Mutating a nanobody against a PC4 domain protein

The target is the transcriptional coactivator p15 (PC4) C-terminal domain-containing protein from Bacillota.

Target sequence: MIGGGKMSDWKNIKIDGIARIEKCVGEFQIWELRKTPYGKFKVKIFERIDGSFAGFTNIRLKSIEDGSPESGVGFGISISEALEDTLNNFMEMLNQRKELSEDDFEWSHPDDF

Starting nanobody, numbered sequentially along the chain: QVQLVESGGGLVQAGGSLRLSCAASGRTSGIRSVGWFRQAQGKEREFVATILRATGRTYYTNSVKGRFTISRDDATNTVYLQMNSLKPEDTAIYYCAAKTNYYYPDPLDPDGYDYWGQGTQVTVSS

In silico complex, binder last:
């Protein structure tokens, strides 16, 4: 940024071999008691390089097509908007399924979330 | 294992329209999102538009909102980018990409896409 302040210092870090640095700026515990196992899951919100936000769930729904796990994902210009978009996206994924059991879900490994 | 073929690029005058197509073949069942990215001469590849397979939700870079529309036809495994009100700054090679991995979850980041088409040139004359 010219003339005013600086961009965040972490956004400017360039080190050979590091593809990307992400800053987690929020973590939310979500109670959902009807379709998900154990009644709760988490959403982490990350600040993107352009100052917008991305959200991801730590619970993933296995694809009917190939069984691969798929997180809820969302975006917004604020933390709250990104959280809402993430939850709406994930709930739409769940609502498209006729029946769900615990075996349809996969959690992010604790060290990966 | 996924092949992507773009078509529909070309030369068009400012204010004009083009529709890009991205036909997917191979093991398409694992595709999580399809995105359009573009690279102008001398610049890095940038996000243009993405459609999520599971919900059909769409996302656009700010400079194309209201002018570009991404859509899909599941029967033909084809994704489209309708580009209206084209401007000279839209001139670029446009790439279709498919994301099948789940460990790089950001569907707006080109680094998360593991299959890419060869690109189609879009040139907008002033």

All structures and binding effects described here are computed predictions, not measurements.

1. What is the likely effect of p.Ala54Leu/p.Tyr104Trp on the starting nanobody, our first incumbent?

Result: No real change in binding is predicted. In CDR2, Leu54 keeps alanine's contact with target Met93, reaches Glu70 and makes a backbone hydrogen bond to Gln96. In CDR3, Trp104 rests against target Arg20, which tyrosine only grazed. The added contacts bring no clear benefit, and the incumbent stays.

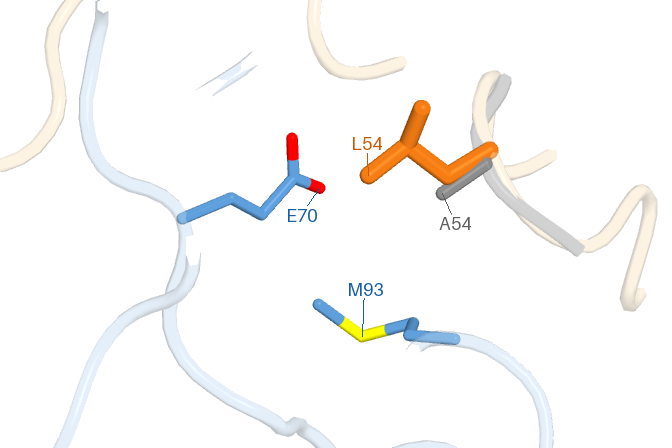
p.Ala54Leu beside target Glu70 and Met93, with the old side chain gray, the new one orange and target residues blue. Throughout, dashed lines are the polar contacts of just the one model drawn; some don't hold up in repeat predictions, and the text doesn't count them.

2. Is p.Ser29Tyr/p.Tyr59Phe expected to enhance affinity, reduce it or leave it alone?

Result: It is predicted to reduce affinity. In CDR2, Phe59 still lies against target Phe75 but lacks the hydroxyl that bonded to Asp85. Nearby binder residues Thr55 and Arg57 also lose packing against the target helix. In CDR1, Tyr29 meets target Asp66, whereas serine brushed Glu65. The missing hydroxyl is a plausible cause, though the pair is tested together.

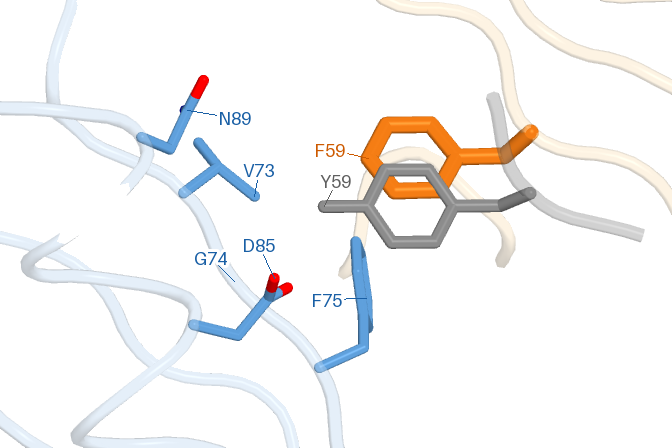
p.Tyr59Phe with target Phe75, Asp85 and Asn89.

3. Suppose p.Tyr59Glu/p.Asp106Gln were present. Would the nanobody be expected to become a poorer binder?

Result: Yes, a far poorer one is predicted, and it cannot be placed reliably on the target. Glu59 removes the ring from target Phe75 and would put a negative charge near Asp85. In CDR3, neutral Gln106 cannot reproduce aspartate's salt bridge with target Arg48. Either loss could matter.

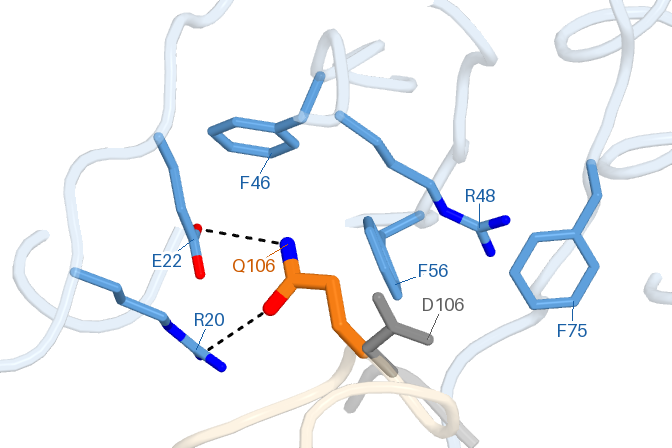
p.Asp106Gln with target Arg48, Phe56 and Phe75.

4. If p.Arg57Lys is introduced, what happens to predicted binding?

Result: Predicted binding stays put, and so does the incumbent. Arginine at this CDR2 position pairs with target Asp85 and Glu92 and lies along Asn88 and Asn89. Lysine keeps only the Asp85 salt bridge, while binder Tyr59 gains a hydrogen bond to target Asn89. A positive charge reaching Asp85 may be enough here.

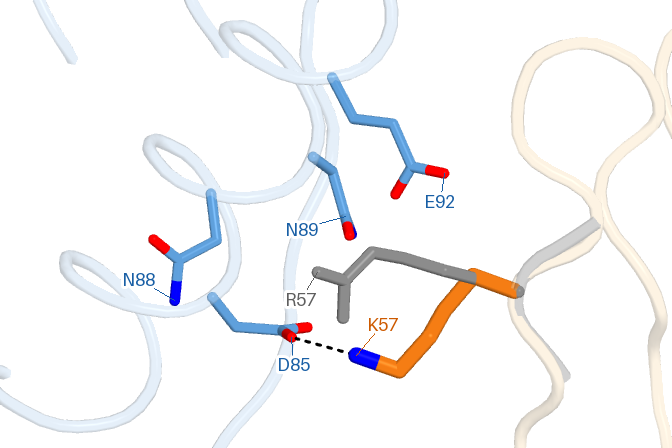
p.Arg57Lys with target Asp85, Asn88, Asn89 and Glu92.

5. Is p.Pro105Met/p.Asp106Tyr worth synthesizing, judging by its predicted affinity?

Result: No, it is predicted to bind worse. In CDR3, Met105 only skims target Phe56, against which proline sat. Tyr106 hydrogen-bonds to target Glu22 and contacts the target's Ala54 and Phe56, but gives up the Arg48 salt bridge and the Phe75 contact. The new interactions apparently fail to repay those lost.

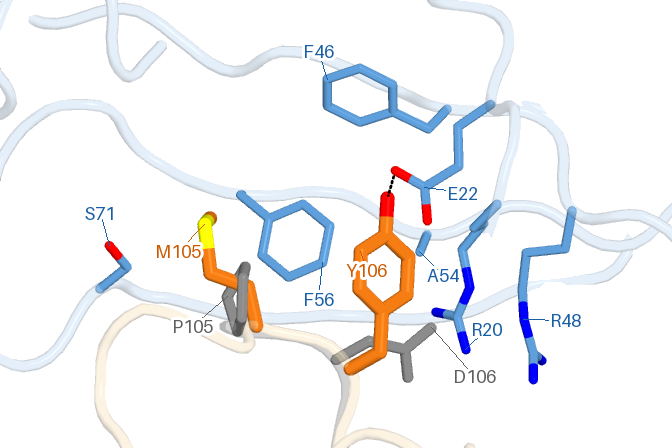
p.Pro105Met/p.Asp106Tyr with target Glu22, Arg48, Ala54 and Phe56.

6. Claim: p.Ser29His/p.Leu52His is predicted to bind better than the incumbent. Agree or disagree?

Result: Disagree; it is predicted to bind far worse, with no dependable binding arrangement. Ser29 had only slight contact with target Glu65, as did CDR2's Leu52 with Val73 and Asn89. A polar ring may fit badly in leucine's place, but such light contacts do not explain so large a drop.

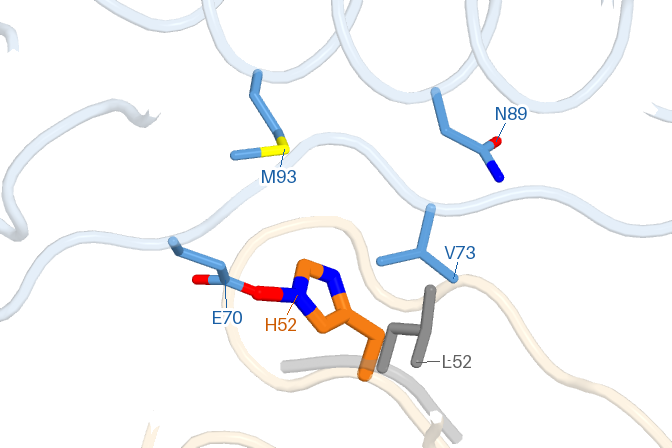
p.Leu52His with target Glu70, Val73, Asn89 and Met93.

7. How is p.Arg57Gly/p.Tyr59Thr expected to affect binding?

Result: A loss is predicted. Gly57 forfeits the salt bridges to target Asp85 and Glu92. Thr59 leaves target Phe75 and Asp85 to touch Gly74 and hydrogen-bond to the Val73 backbone. The nanobody shifts, bringing its Phe47 against target Phe75 but breaking the links from its Arg32 to Pro69 and its Arg53 to Glu70. The two original side chains may together help fix its orientation.

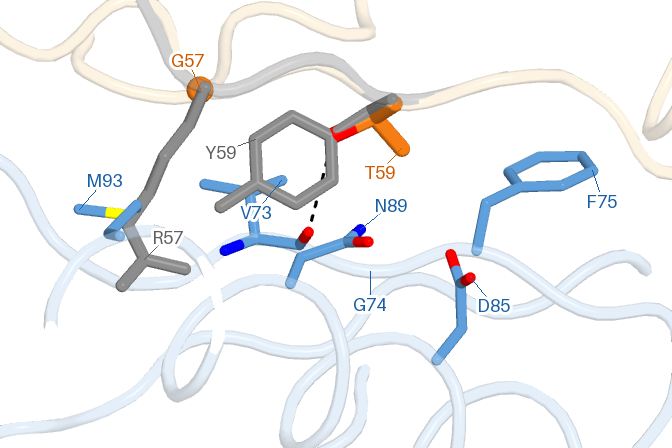
p.Arg57Gly/p.Tyr59Thr near target Val73, Gly74, Phe75 and Asp85, with the old binder laid onto the new pose.

8. Is p.Tyr59Phe/p.Asp109Glu predicted to be affinity-enhancing, affinity-reducing or neutral?

Result: Affinity-reducing, by prediction, and its position on the target is uncertain. Phe59 again lacks the hydroxyl for target Asp85. In CDR3, Glu109 keeps the charge that paired aspartate with target Arg20, but its extra length might spoil the geometry. Its own effect cannot be separated from that of Phe59.

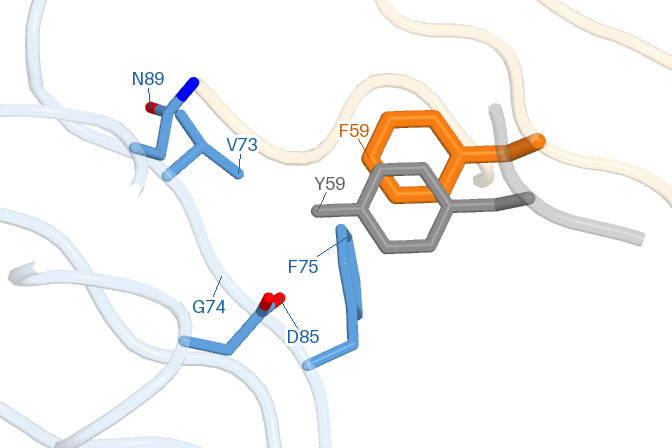
p.Tyr59Phe with target Val73, Gly74, Phe75, Asp85 and Asn89.

9. With p.Tyr102His in place, would a poorer binder be predicted?

Result: No, it is expected to be about as good as before. Histidine preserves this CDR3 position's contact with target Pro69 and adds Ser68. Either flat ring seems adequate against this strand, and the incumbent is retained.

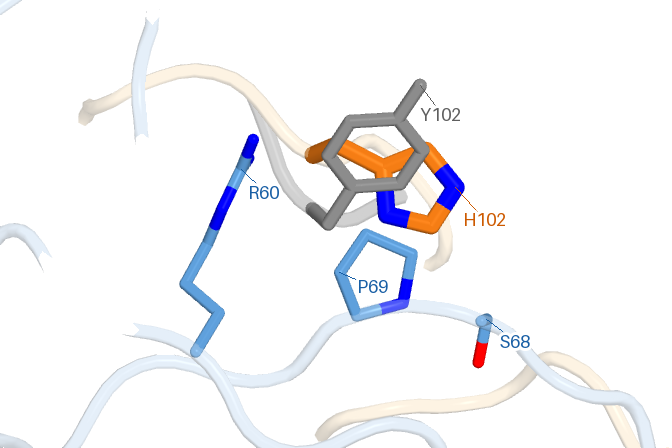
p.Tyr102His with target Arg60, Ser68 and Pro69.

10. What happens to modelled binding when p.Gly30Ser/p.Pro107Ala is introduced?

Result: Predicted binding increases, and this candidate becomes the incumbent. CDR1's Ser30, like glycine, hardly meets target Asp66. CDR3's Ala107 gives up proline's packing on target Val73 and only brushes Phe75. The gains lie elsewhere: binder Arg57 and Tyr59 hydrogen-bond to target Asn89, and binder Tyr104 to target Arg20. The loops may settle more favorably, but neither mutation can be credited alone.

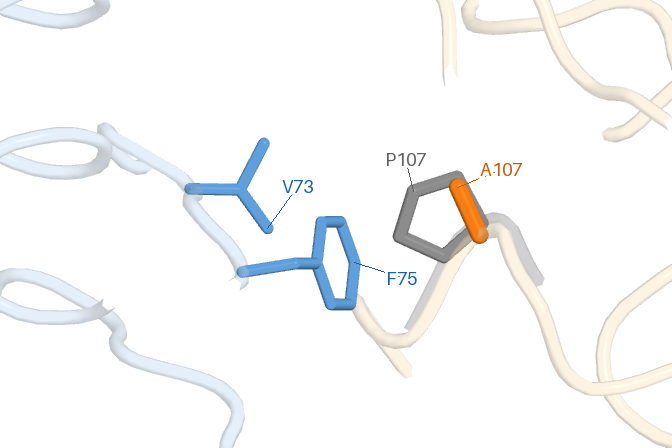
p.Pro107Ala with target Val73 and Phe75.

11. If the goal is higher predicted affinity, is p.Tyr59Leu worth making?

Result: No, it is expected to bind far worse, and no trustworthy complex emerges. The incumbent's Tyr59 packs against target Phe75 and Asp85 and hydrogen-bonds to Asp85 and Asn89. Leucine offers neither an aromatic face nor a hydroxyl. This single mutation suggests that hydrophobic bulk is not enough at the site.

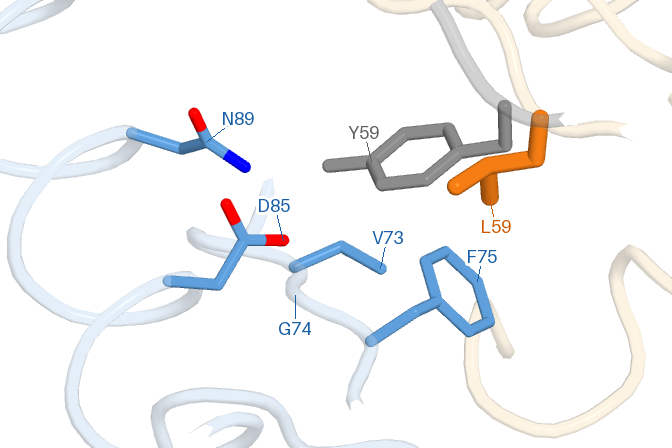
p.Tyr59Leu with target Phe75, Asp85 and Asn89.

12. Claim: p.Tyr59Val is computed to be a better binder than the incumbent. Do you agree?

Result: No, it is predicted to bind worse. Valine touches target Phe75 but cannot hydrogen-bond to Asp85 or Asn89. The nanobody moves, making new contacts with target Glu22, Glu70 and Met93, while its Ala54, Thr55 and Arg57 lose hydrogen bonds to the helix at Gln96 and Asn89. Tyrosine thus appears to support its neighbors too. The contacts do not show why valine costs less than leucine.

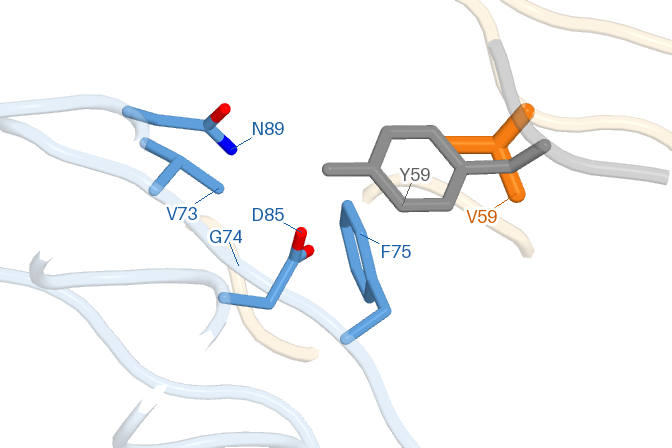
p.Tyr59Val with target Val73, Phe75, Asp85 and Asn89.

13. What effect is p.Arg32Lys/p.Tyr103Arg likely to have?

Result: A gain in binding is predicted, so the candidate takes over as incumbent. In CDR1, Arg32 bonded to the target's Pro69 backbone and paired with Glu70. Lys32 pairs with both Asp66 and Glu70 and hydrogen-bonds to Ser68. In CDR3, Tyr103 had no stable contact, whereas Arg103 forms a salt bridge with target Asp112, despite lying near the positive Arg60. Binder Tyr102 also settles against target Glu70 and Ser71, although binder Tyr104 loses its bond to Arg20 and Pro105 leaves Phe56. Better charge pairing, from either mutation or both, may explain the gain.

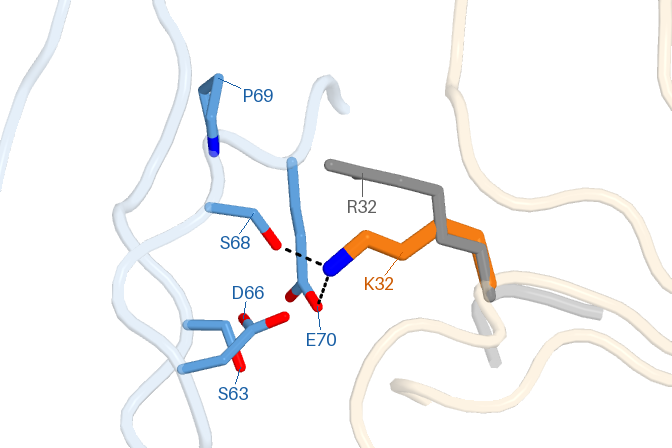
p.Arg32Lys with target Asp66, Ser68, Pro69 and Glu70.

14. Categorize p.Arg57His/p.Tyr59Thr: is it expected to enhance, reduce or preserve affinity?

Result: It is predicted to reduce affinity sharply. His57 hydrogen-bonds to target Asp85 and touches Asn89, but is largely uncharged and loses arginine's salt bridges to Asp85 and Glu92. Thr59 keeps the Phe75 contact without tyrosine's hydrogen bonds. As in candidate 7, weakening both attachments to the acidic helix appears costly.

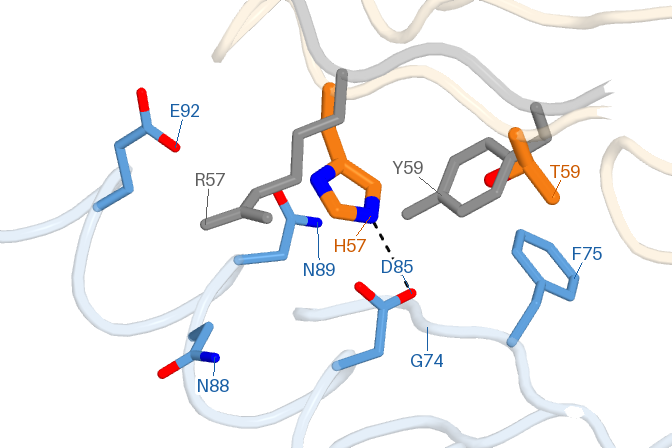
p.Arg57His/p.Tyr59Thr with target Phe75, Asp85, Asn89 and Glu92.

15. Suppose the nanobody carried p.Asp111Leu. Would it be modelled as a poorer binder?

Result: No, a better one is predicted, and it replaces the incumbent. This CDR3 mutation trades a salt bridge with target Arg20 for packing against Ala19 and Arg20. Binder Tyr104 leaves target Phe46 and Phe56 and hydrogen-bonds to Glu22, while binder Pro105 moves from Arg20 back to Phe56. Binder Asp106 comes near the like-charged Glu22, yet the balance is favorable. With binder Asp109 already pairing with Arg20, a nonpolar contact on this target loop may be worth more than a second acid.

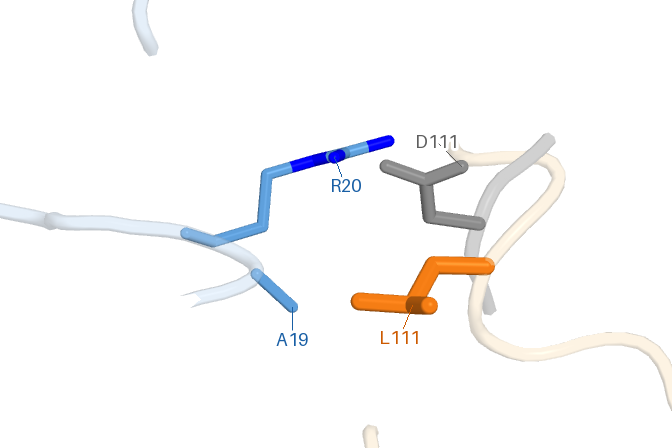
p.Asp111Leu with target Ala19 and Arg20.

16. What becomes of computed binding on introducing p.Lys32Arg/p.Leu111Lys?

Result: Predicted binding falls steeply. Arg32 keeps the hydrogen bond to target Ser68 and regains the Pro69 backbone, but loses lysine's salt bridges to Asp66 and Glu70. Lys111 scarcely reaches target Ala19 and Arg20, and the arginine may repel it. Binder Tyr102 and Tyr104 also lose contacts. Both positions look worse served, though their shares of the drop are unknown.

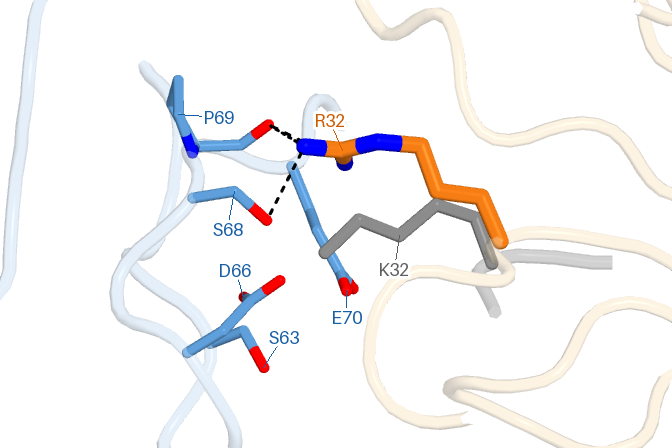
p.Lys32Arg with target Asp66, Ser68, Pro69 and Glu70.

17. Going by predicted binding, would p.Thr55Asn/p.Asp109Gly be worth synthesizing?

Result: No, it is expected to bind much worse, and the modelled complex is unreliable. In CDR2, Thr55 hydrogen-bonded to target Asn89 and packed against Asn89 and Glu92, a fit that asparagine's different shape may not reproduce. Gly109 removes the remaining salt bridge to target Arg20 and may loosen CDR3. Either could contribute.

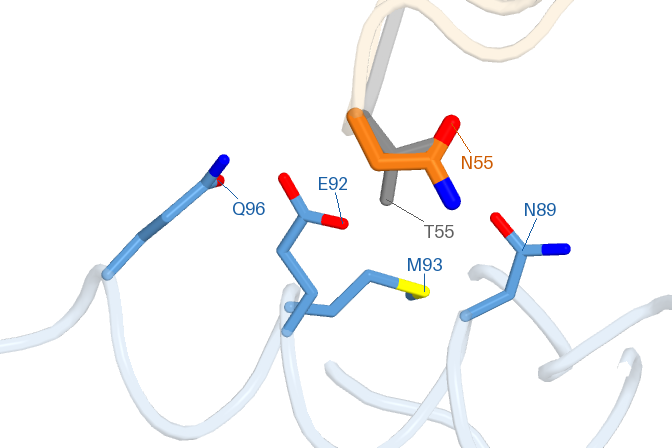
p.Thr55Asn near target Asn89, Glu92, Met93 and Gln96, with the variant laid onto the earlier design's pose.

The best design overall is candidate 15, which carries p.Gly30Ser/p.Arg32Lys/p.Tyr103Arg/p.Pro107Ala/p.Asp111Leu. Its interface is modelled with confidence, and it is predicted to bind far better than the starting nanobody.

Final sequence: QVQLVESGGGLVQAGGSLRLSCAASGRTSSIKSVGWFRQAQGKEREFVATILRATGRTYYTNSVKGRFTISRDDATNTVYLQMNSLKPEDTAIYYCAAKTNYRYPDALDPLGYDYWGQGTQVTVSS

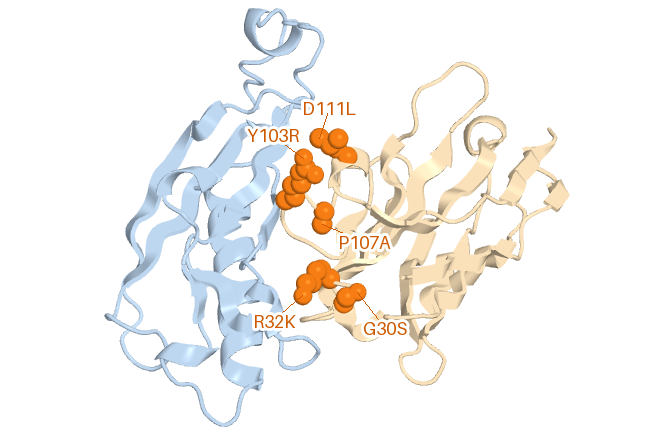
The whole final complex, with the target pale blue, the binder pale orange and the side chains that differ from the start as orange spheres.

What does this target want from a binder? At its helix, the predictions favor tyrosine at binder position 59, with the ring on target Phe75 and the hydroxyl bonded to Asp85 and Asn89. Beside it they favor a positive charge at binder 57, either arginine or lysine, and retention of Thr55 against target Asn89 and Glu92.

At the acidic patch of target Asp66 and Glu70, they favor positive side chains, with Lys32 and Arg53 in the best design. Lys32 arrives together with Arg103, which has no steady contact in the final model. Tyrosine and histidine do about equally well at binder 102 in the starting design.

In CDR3, they favor keeping Asp106 for target Arg48 and Asp109 for Arg20, though neither is mutated alone. Nonpolar side chains complete the interface: binder Pro105 on target Phe56, Leu108 on Arg48 and Phe75, and Leu111 on Ala19 and Arg20.

The predictions argue against replacing Tyr59, since every candidate that does so fares worse. More tentatively, they disfavor removing the charge at binder 57, 106 or 109, or placing a positive one at 111. Adding bulk at binder 54 and 104 together brings more contact but no predicted gain.